# A minibinder for a VapC family toxin

The target is a VapC family toxin from a type II toxin-antitoxin system of a Chloroflexota bacterium.

Target sequence: MDEQIARAVSISFDTSALIYYLEKIQPYRAWLEPVIESMVAGRRWAFLSVIAEAELLVLPMRQGNREALDRLESLLTHSSITIVSLDRELAANAASFRARLNVSLMDAIIVATAVASGCDALIGNDRTCARRVTDIPYVYLDEVVGERPA

Starting binder, 68 residues: SKKEKFKRLRELLGEFYEMKDDPDTPIEDIKKQYKKIEKVYIALGEPRNAENLLRFLDEFDKKRKAAQ

This is the structural model for those sequences.
Amino acid sequence: MDEQIARAVSISFDTSALIYYLEKIQPYRAWLEPVIESMVAGRRWAFLSVIAEAELLVLPMRQGNREALDRLESLLTHSSITIVSLDRELAANAASFRARLNVSLMDAIIVATAVASGCDALIGNDRTCARRVTDIPYVYLDEVVGERPA
Amino acid sequence: SKKEKFKRLRELLGEFYEMKDDPDTPIEDIKKQYKKIEKVYIALGEPRNAENLLRFLDEFDKKRKAAQ
């Protein structure tokens, strides 16, 4: 049952989900591809933390991998994707999530961003977040990669 | 509030994409919708996201005109 994604029109991703898509990591890429294709087609849209953007940039910058940087820029400047900056209000919300759930600060920022943006779902692959986050439907990739995405 | 602005943004984006997918919607109505979205992006401190959407709208407008 992938009803959570079938009804989700606004979504967010953690860094791992985006890495799996961009680097073609199976079986995650196959599950993610129709979700990303629907975003490119304008049938869904995403709100992504600037922290996820920062994390995505580290490896290709370290490697000097211009091709990977170009692919990332193309994705992140797409009209269906909003990069959400981290301001003091959102940082305070993230601190609250970390204090309550004892997840990493980076995970807390990603969760707080998805919640503040009003996303219908957060797609990720962090087991701790999948177990502890209840404020937004968390689509845990390791549990769904045998199912059809929406 | 920030939460209310995000709610407004999601509503406007949803309407924008529905309007874009309807071939009977005049381009001028889609442009008016973009202007509403732009205001919300600016109020959220995210002008680059508005620029990304404008670039998409400009390309969409060109394609629709070429198909006429």

The site centres on the target's strand residues W45, F47 and I81 to V84. Around them lie loop residues such as G42, S79, S85 and D87, and helical residues such as T77 and S117. The binder meets this surface with three helices and a loop.

All structures and binding effects here are computed, and none is measured. Each candidate is compared with the parent, the best design so far. Mutations always refer to the binder.

## Around the target's strands

Binding by the L9F/K20A/Y41D candidate is predicted to trail far behind that of the parent. In the parent, L9 of helix 1 rests against target F47, Y41 of helix 2 both touches and hydrogen-bonds to target T82, and K20 has no lasting partner. The candidate cannot be placed reliably on the target. Crowding at position 9 or losing the ring at 41 could each be responsible.

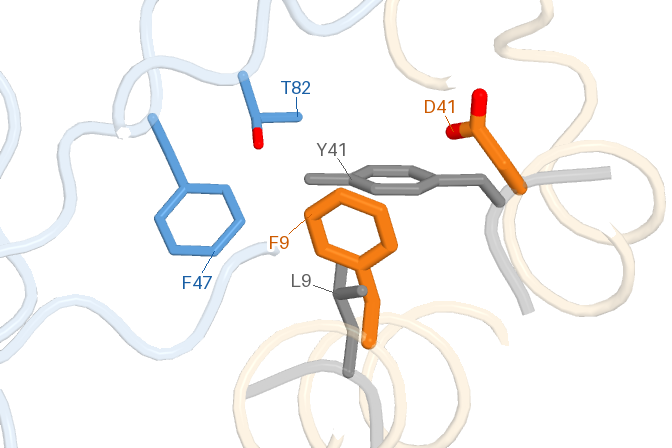
L9F and Y41D near target F47 and T82, with old side chains gray, new ones orange and target residues blue. In every panel, a dashed line is a polar contact in that particular model; the description keeps to bonds found in a majority of the models.

Under Y17F, predicted affinity moves upward, and this candidate becomes the parent. In helix 1, the tyrosine lies against target G42 and W45 and hydrogen-bonds to S79 and S80. Phenylalanine keeps the packing and gives up the hydrogen bonds. A hydroxyl must shed water to enter an interface, and these bonds may not repay that cost.

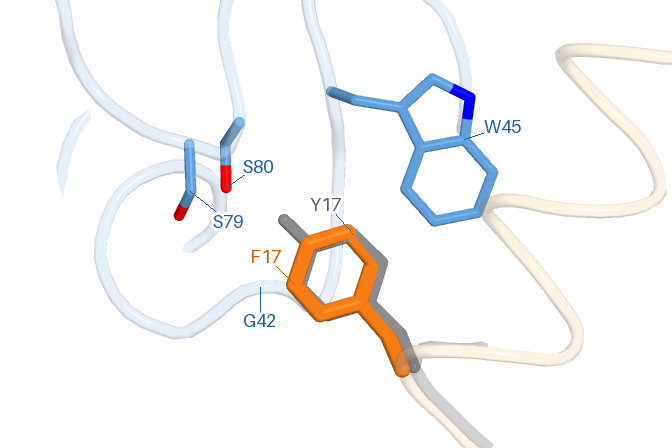
Y17F with target G42, W45, S79 and S80.

In comparison to the parent, the binder carrying V40Q/N52Q/L53F shows a large predicted loss of affinity. The parent's N52 and L53, in helix 3, touch target T77 and S79 respectively, while V40 in helix 2 makes no regular contact. All three side chains grow and no convincing complex emerges, so their effects cannot be separated.

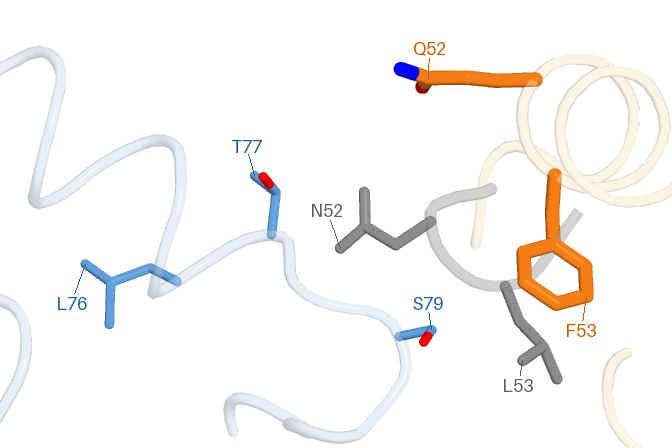
N52Q and L53F laid onto the earlier pose, with target L76, T77 and S79.

## Helix 1 and its neighbours

Carrying K2G/R10H/L13S, the binder is expected to be much weaker than the parent. These helix 1 positions supply three kinds of contact. K2 forms a salt bridge with target D87, L13 leans on W45, and R10 lies against F47 and G118 while hydrogen-bonding to the S117 backbone. The candidate has no dependable binding mode, plausibly because the shorter replacements give up both charge and reach.

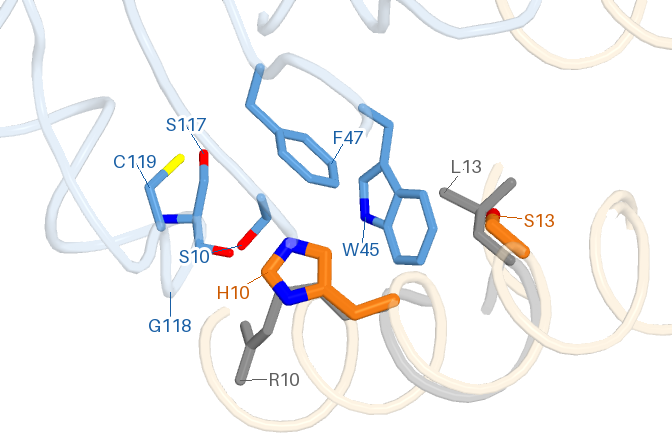
R10H and L13S with target W45, F47, S117 and G118.

Predicted binding by the L13F/K20W/F56W candidate falls below that of the parent. F13 still meets target W45, and W56 in helix 3 adds a hydrogen bond to the existing contact with S79. W20 loses the lysine's faint touch on target A41. The contacts do not explain the decline, but an added hydrogen bond evidently guarantees nothing.

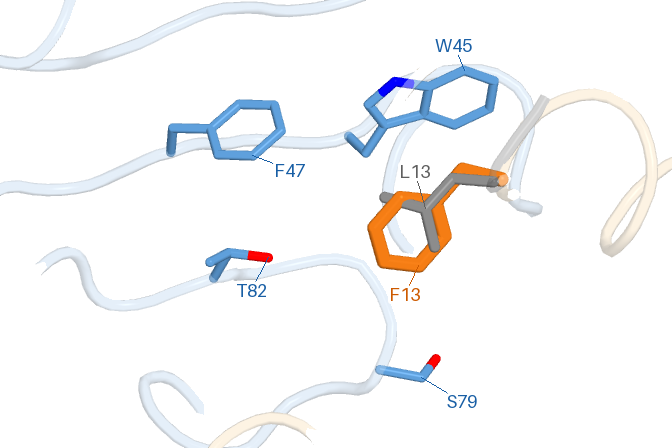
L13F with target W45, F47, S79 and T82.

Under R10V/E46L/N52T, modelled affinity drops sharply. Besides altering R10 and the N52 contact with target T77, this removes loop residue E46, which touches target V84 and S85 and hydrogen-bonds to S85. The candidate's position on the target is uncertain. Valine cannot supply arginine's side-chain hydrogen bond, although any of the mutations may contribute.

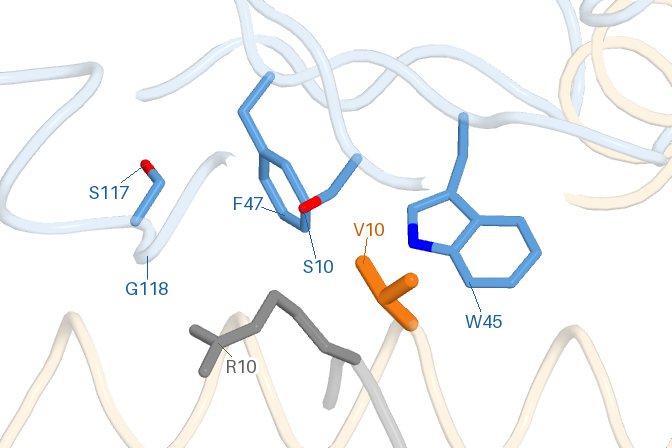
R10V laid onto the earlier pose, with target F47, S117 and G118.

Compared with the parent, the binder carrying R10Y/F17R/K20R shows a steep loss of predicted affinity. No trustworthy complex is found. Within helix 1, a rigid ring replaces the arginine beside target F47, and a charge replaces the ring against G42 and W45. Either could spoil the fit, while the peripheral K20R keeps its charge.

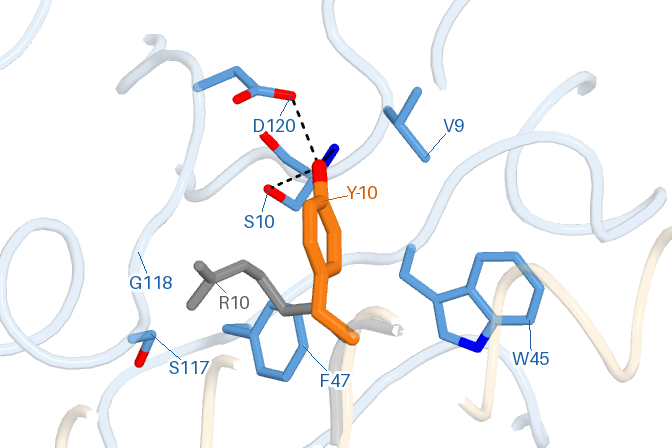
R10Y with target W45, F47, S117 and G118.

Carrying R10F/K20L/E46M, the binder is probably far weaker than the parent. All three charged residues become hydrophobic, and the binding mode is unresolved. Their side chains can no longer make the parent's hydrogen bonds to target S117 and S85. Every candidate lacking R10 has fared badly, but each has carried other mutations too.

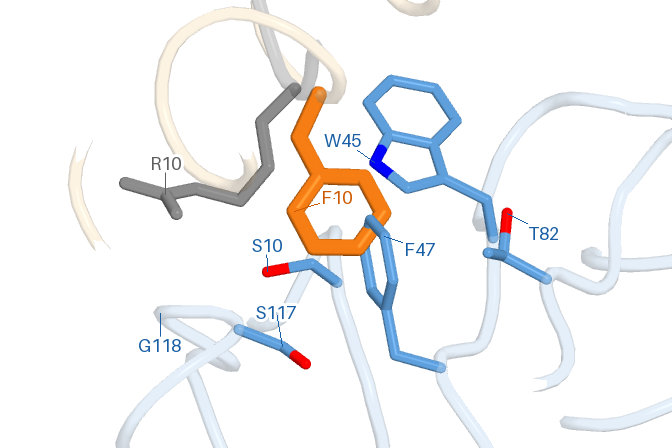
R10F laid onto the earlier pose, with target F47, S117 and G118.

## The loop and helices 2 and 3

Binding by the E46I/R48E/F56A candidate is predicted to surpass that of the parent, which it replaces. I46 gives up the hydrogen bonds to target S85 and only grazes T82, I83 and S85. In helix 3, E48 brushes S85, where the arginine had no regular contact, and A56 retains just a trace of contact with S79.

Elsewhere, binder K2 gains a salt bridge with target E89, and binder F17 now meets S80. A small shift of the whole binder may explain this, though no single mutation can take the credit. The E46 hydrogen bonds appear dispensable.

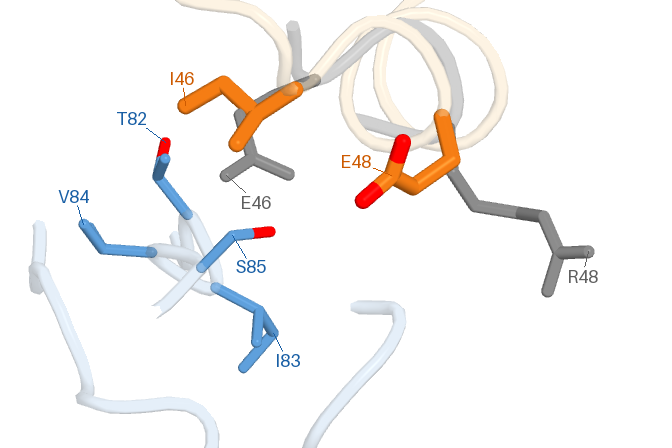
E46I and R48E with target T82, I83, V84 and S85.

Under I46T/E48N/L53F, predicted affinity moves far downward. The parent's I46 and E48 sit lightly near target S85, and its L53 touches S79. The candidate cannot be positioned with confidence. A more polar residue at 46 or the lost charge at 48 might matter, but those faint contacts hardly explain so large a fall.

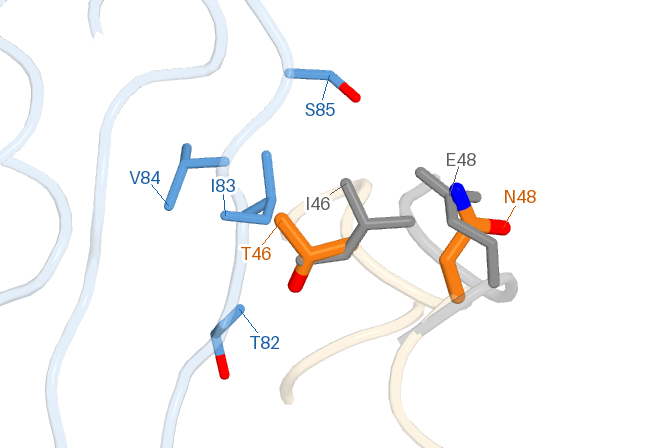
I46T and E48N with target T82, I83, V84 and S85.

Relative to the parent, the binder carrying I37L/E51Q shows a gain in computed affinity, and both mutations are kept. Neither position 37 in helix 2 nor position 51 in helix 3 holds a contact with the target, before or after. Binder N49, however, now nestles against target I83. The benefit may be indirect, perhaps through how the helices settle together.

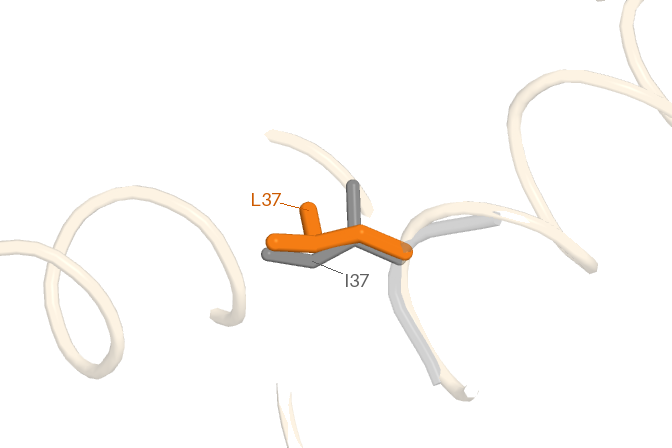
I37L, with no target residue close enough to be drawn.

Carrying L53F/D58E/D61E, the binder is expected to be stronger than the parent, and it becomes the new parent. F53 touches target S79 as the leucine did, and positions 58 and 61 make no regular target contact in either form. The ring may fill space better, or glutamate, which favors helices more than aspartate does, may steady helix 3. The earlier losses involving L53F therefore probably reflect its companion mutations or a different parent.

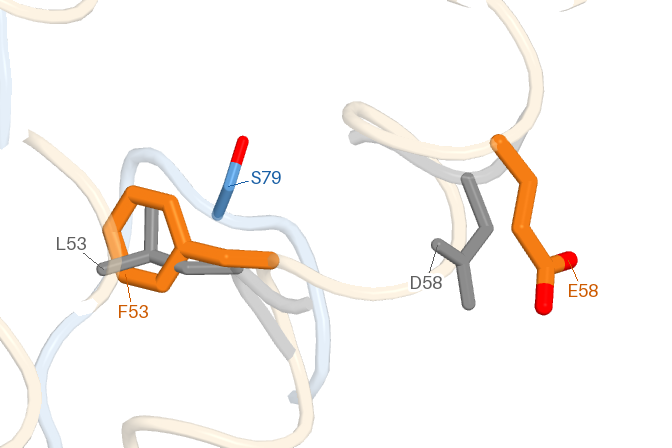
L53F and D58E with target S79.

Predicted binding by the F53G candidate lags far behind that of the parent. The firm contact with target S79 dwindles to a graze. This single mutation suggests that position 53 needs bulk, which both leucine and phenylalanine provide. Glycine may also loosen helix 3.

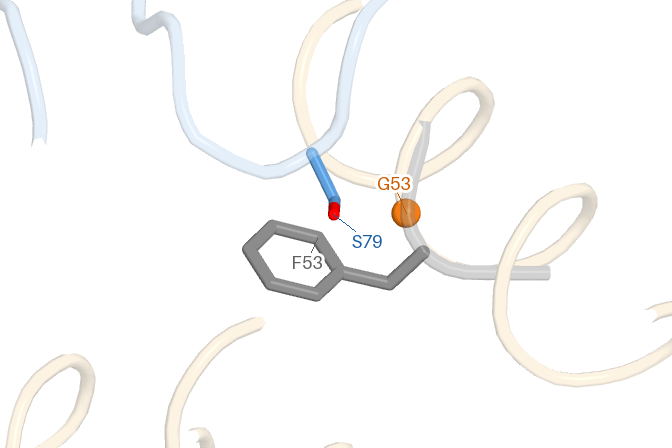
F53G with target S79.

## The face against the target's W45 and F47

Under L9F alone, modelled affinity falls steeply. Leucine fits against target F47, whereas the phenylalanine candidate has no reliable placement. A ring is attractive beside another ring only when there is room, and here there seems to be too little. This mutation could by itself account for the first candidate's decline.

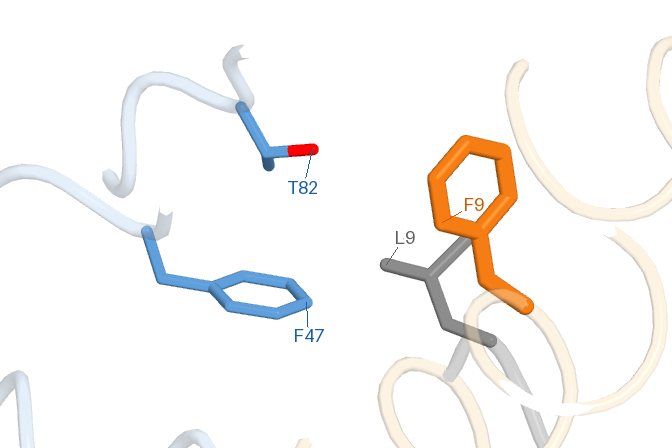
L9F laid onto the earlier pose, with target F47 and T82.

In comparison to the parent, the binder carrying R10E shows a large predicted loss of affinity. No credible complex forms in the model. Arginine can lay its long chain against target F47 and G118 while donating a hydrogen bond to the S117 backbone. Glutamate is shorter, negative and unable to donate. Histidine, valine, tyrosine and phenylalanine also lack arginine's combination of flexible reach and positive charge, which may be what this position requires.

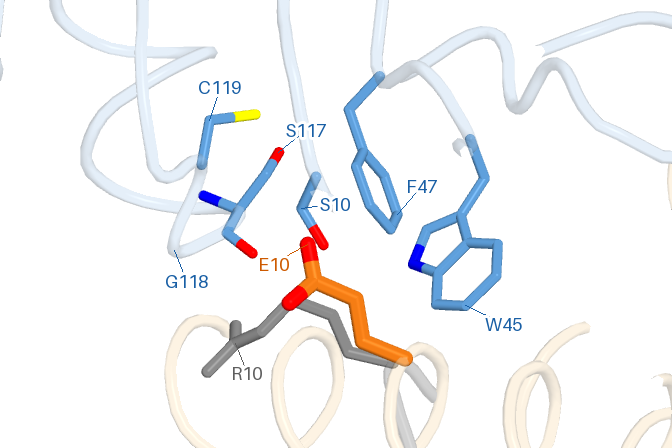
R10E laid onto the earlier pose, with target F47, S117 and G118.

Carrying F6T/F17Y/Y41T, the binder is probably much weaker than the parent. F6 in helix 1 fills a patch formed by target F47, V84, A116 and S117, and Y41 covers T82. Threonine is likely too small for either role, while F17Y restores the hydroxyl whose removal helped. With no settled binding mode, the loss cannot be apportioned.

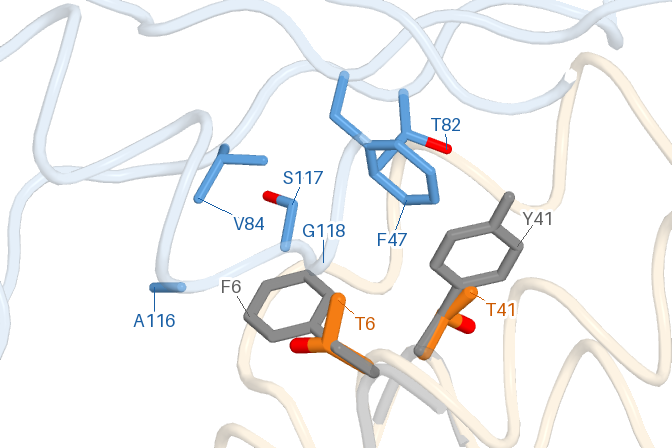
F6T and Y41T laid onto the earlier pose, with target F47, T82, V84, A116 and S117.

Binding by the L13F/R55H candidate is predicted to trail that of the parent. F13 reaches target F47 as well as W45. Position 55 in helix 3 has no lasting partner as either residue. Binder N52 gains contact with target S79 and hydrogen bonds to the H78 and I81 backbones, while binder K2 loses its packing against E89. The extra contacts do not explain the decline. Both L13F candidates fare worse, hinting that the ring displaces the binder, although neither isolates it.

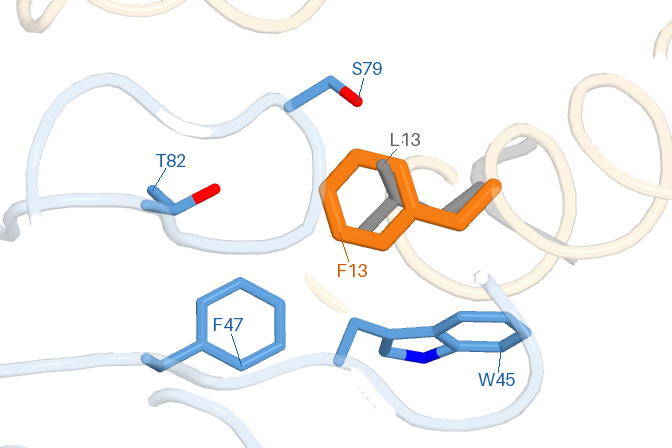
L13F with target W45, F47, S79 and T82.

## What the target asks of a binder

The best design carries Y17F/I37L/E46I/R48E/E51Q/L53F/F56A/D58E/D61E. It is predicted to bind far better than the starting binder, with a confidently modelled interface.

Final sequence: SKKEKFKRLRELLGEFFEMKDDPDTPIEDIKKQYKKLEKVYIALGIPENAQNFLRALEEFEKKRKAAQ

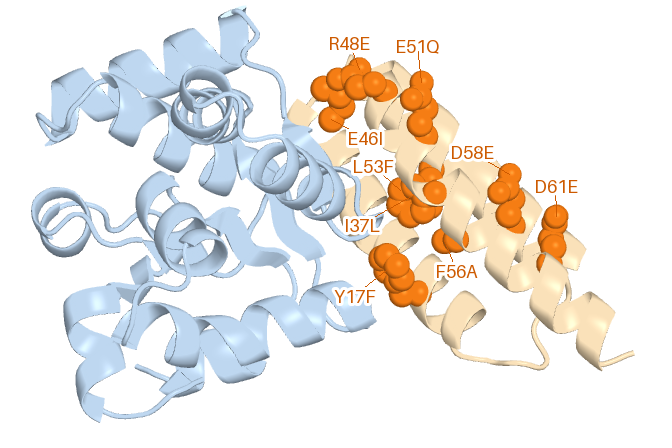
The final complex, with the target pale blue, the binder pale orange and side chains that differ from the start as orange spheres.

The predictions favor a closely fitted hydrophobic stripe on helix 1, with the binder's F6, L9, L13 and F17 covering the target's F47, W45 and their neighbours. Single mutations support leucine over phenylalanine at 9, phenylalanine over tyrosine at 17, arginine at 10 near the target's S117 backbone, and a bulky side chain at 53 against target S79.

Other contacts are less directly tested. Binder K2 offers a positive charge to target D87 and E89, and binder Y41 gives a ring and a hydrogen bond to T82. Binder N49 hydrogen-bonds to the I83 backbone, while binder I46 and N52 rest against S85 and T77.

The predictions argue against replacing R10, enlarging L9 or stripping position 53, and more tentatively against enlarging L13 or shrinking F6 and Y41. They favor good fit over additional hydrogen bonds, and they suggest that residues away from the interface are worth varying too.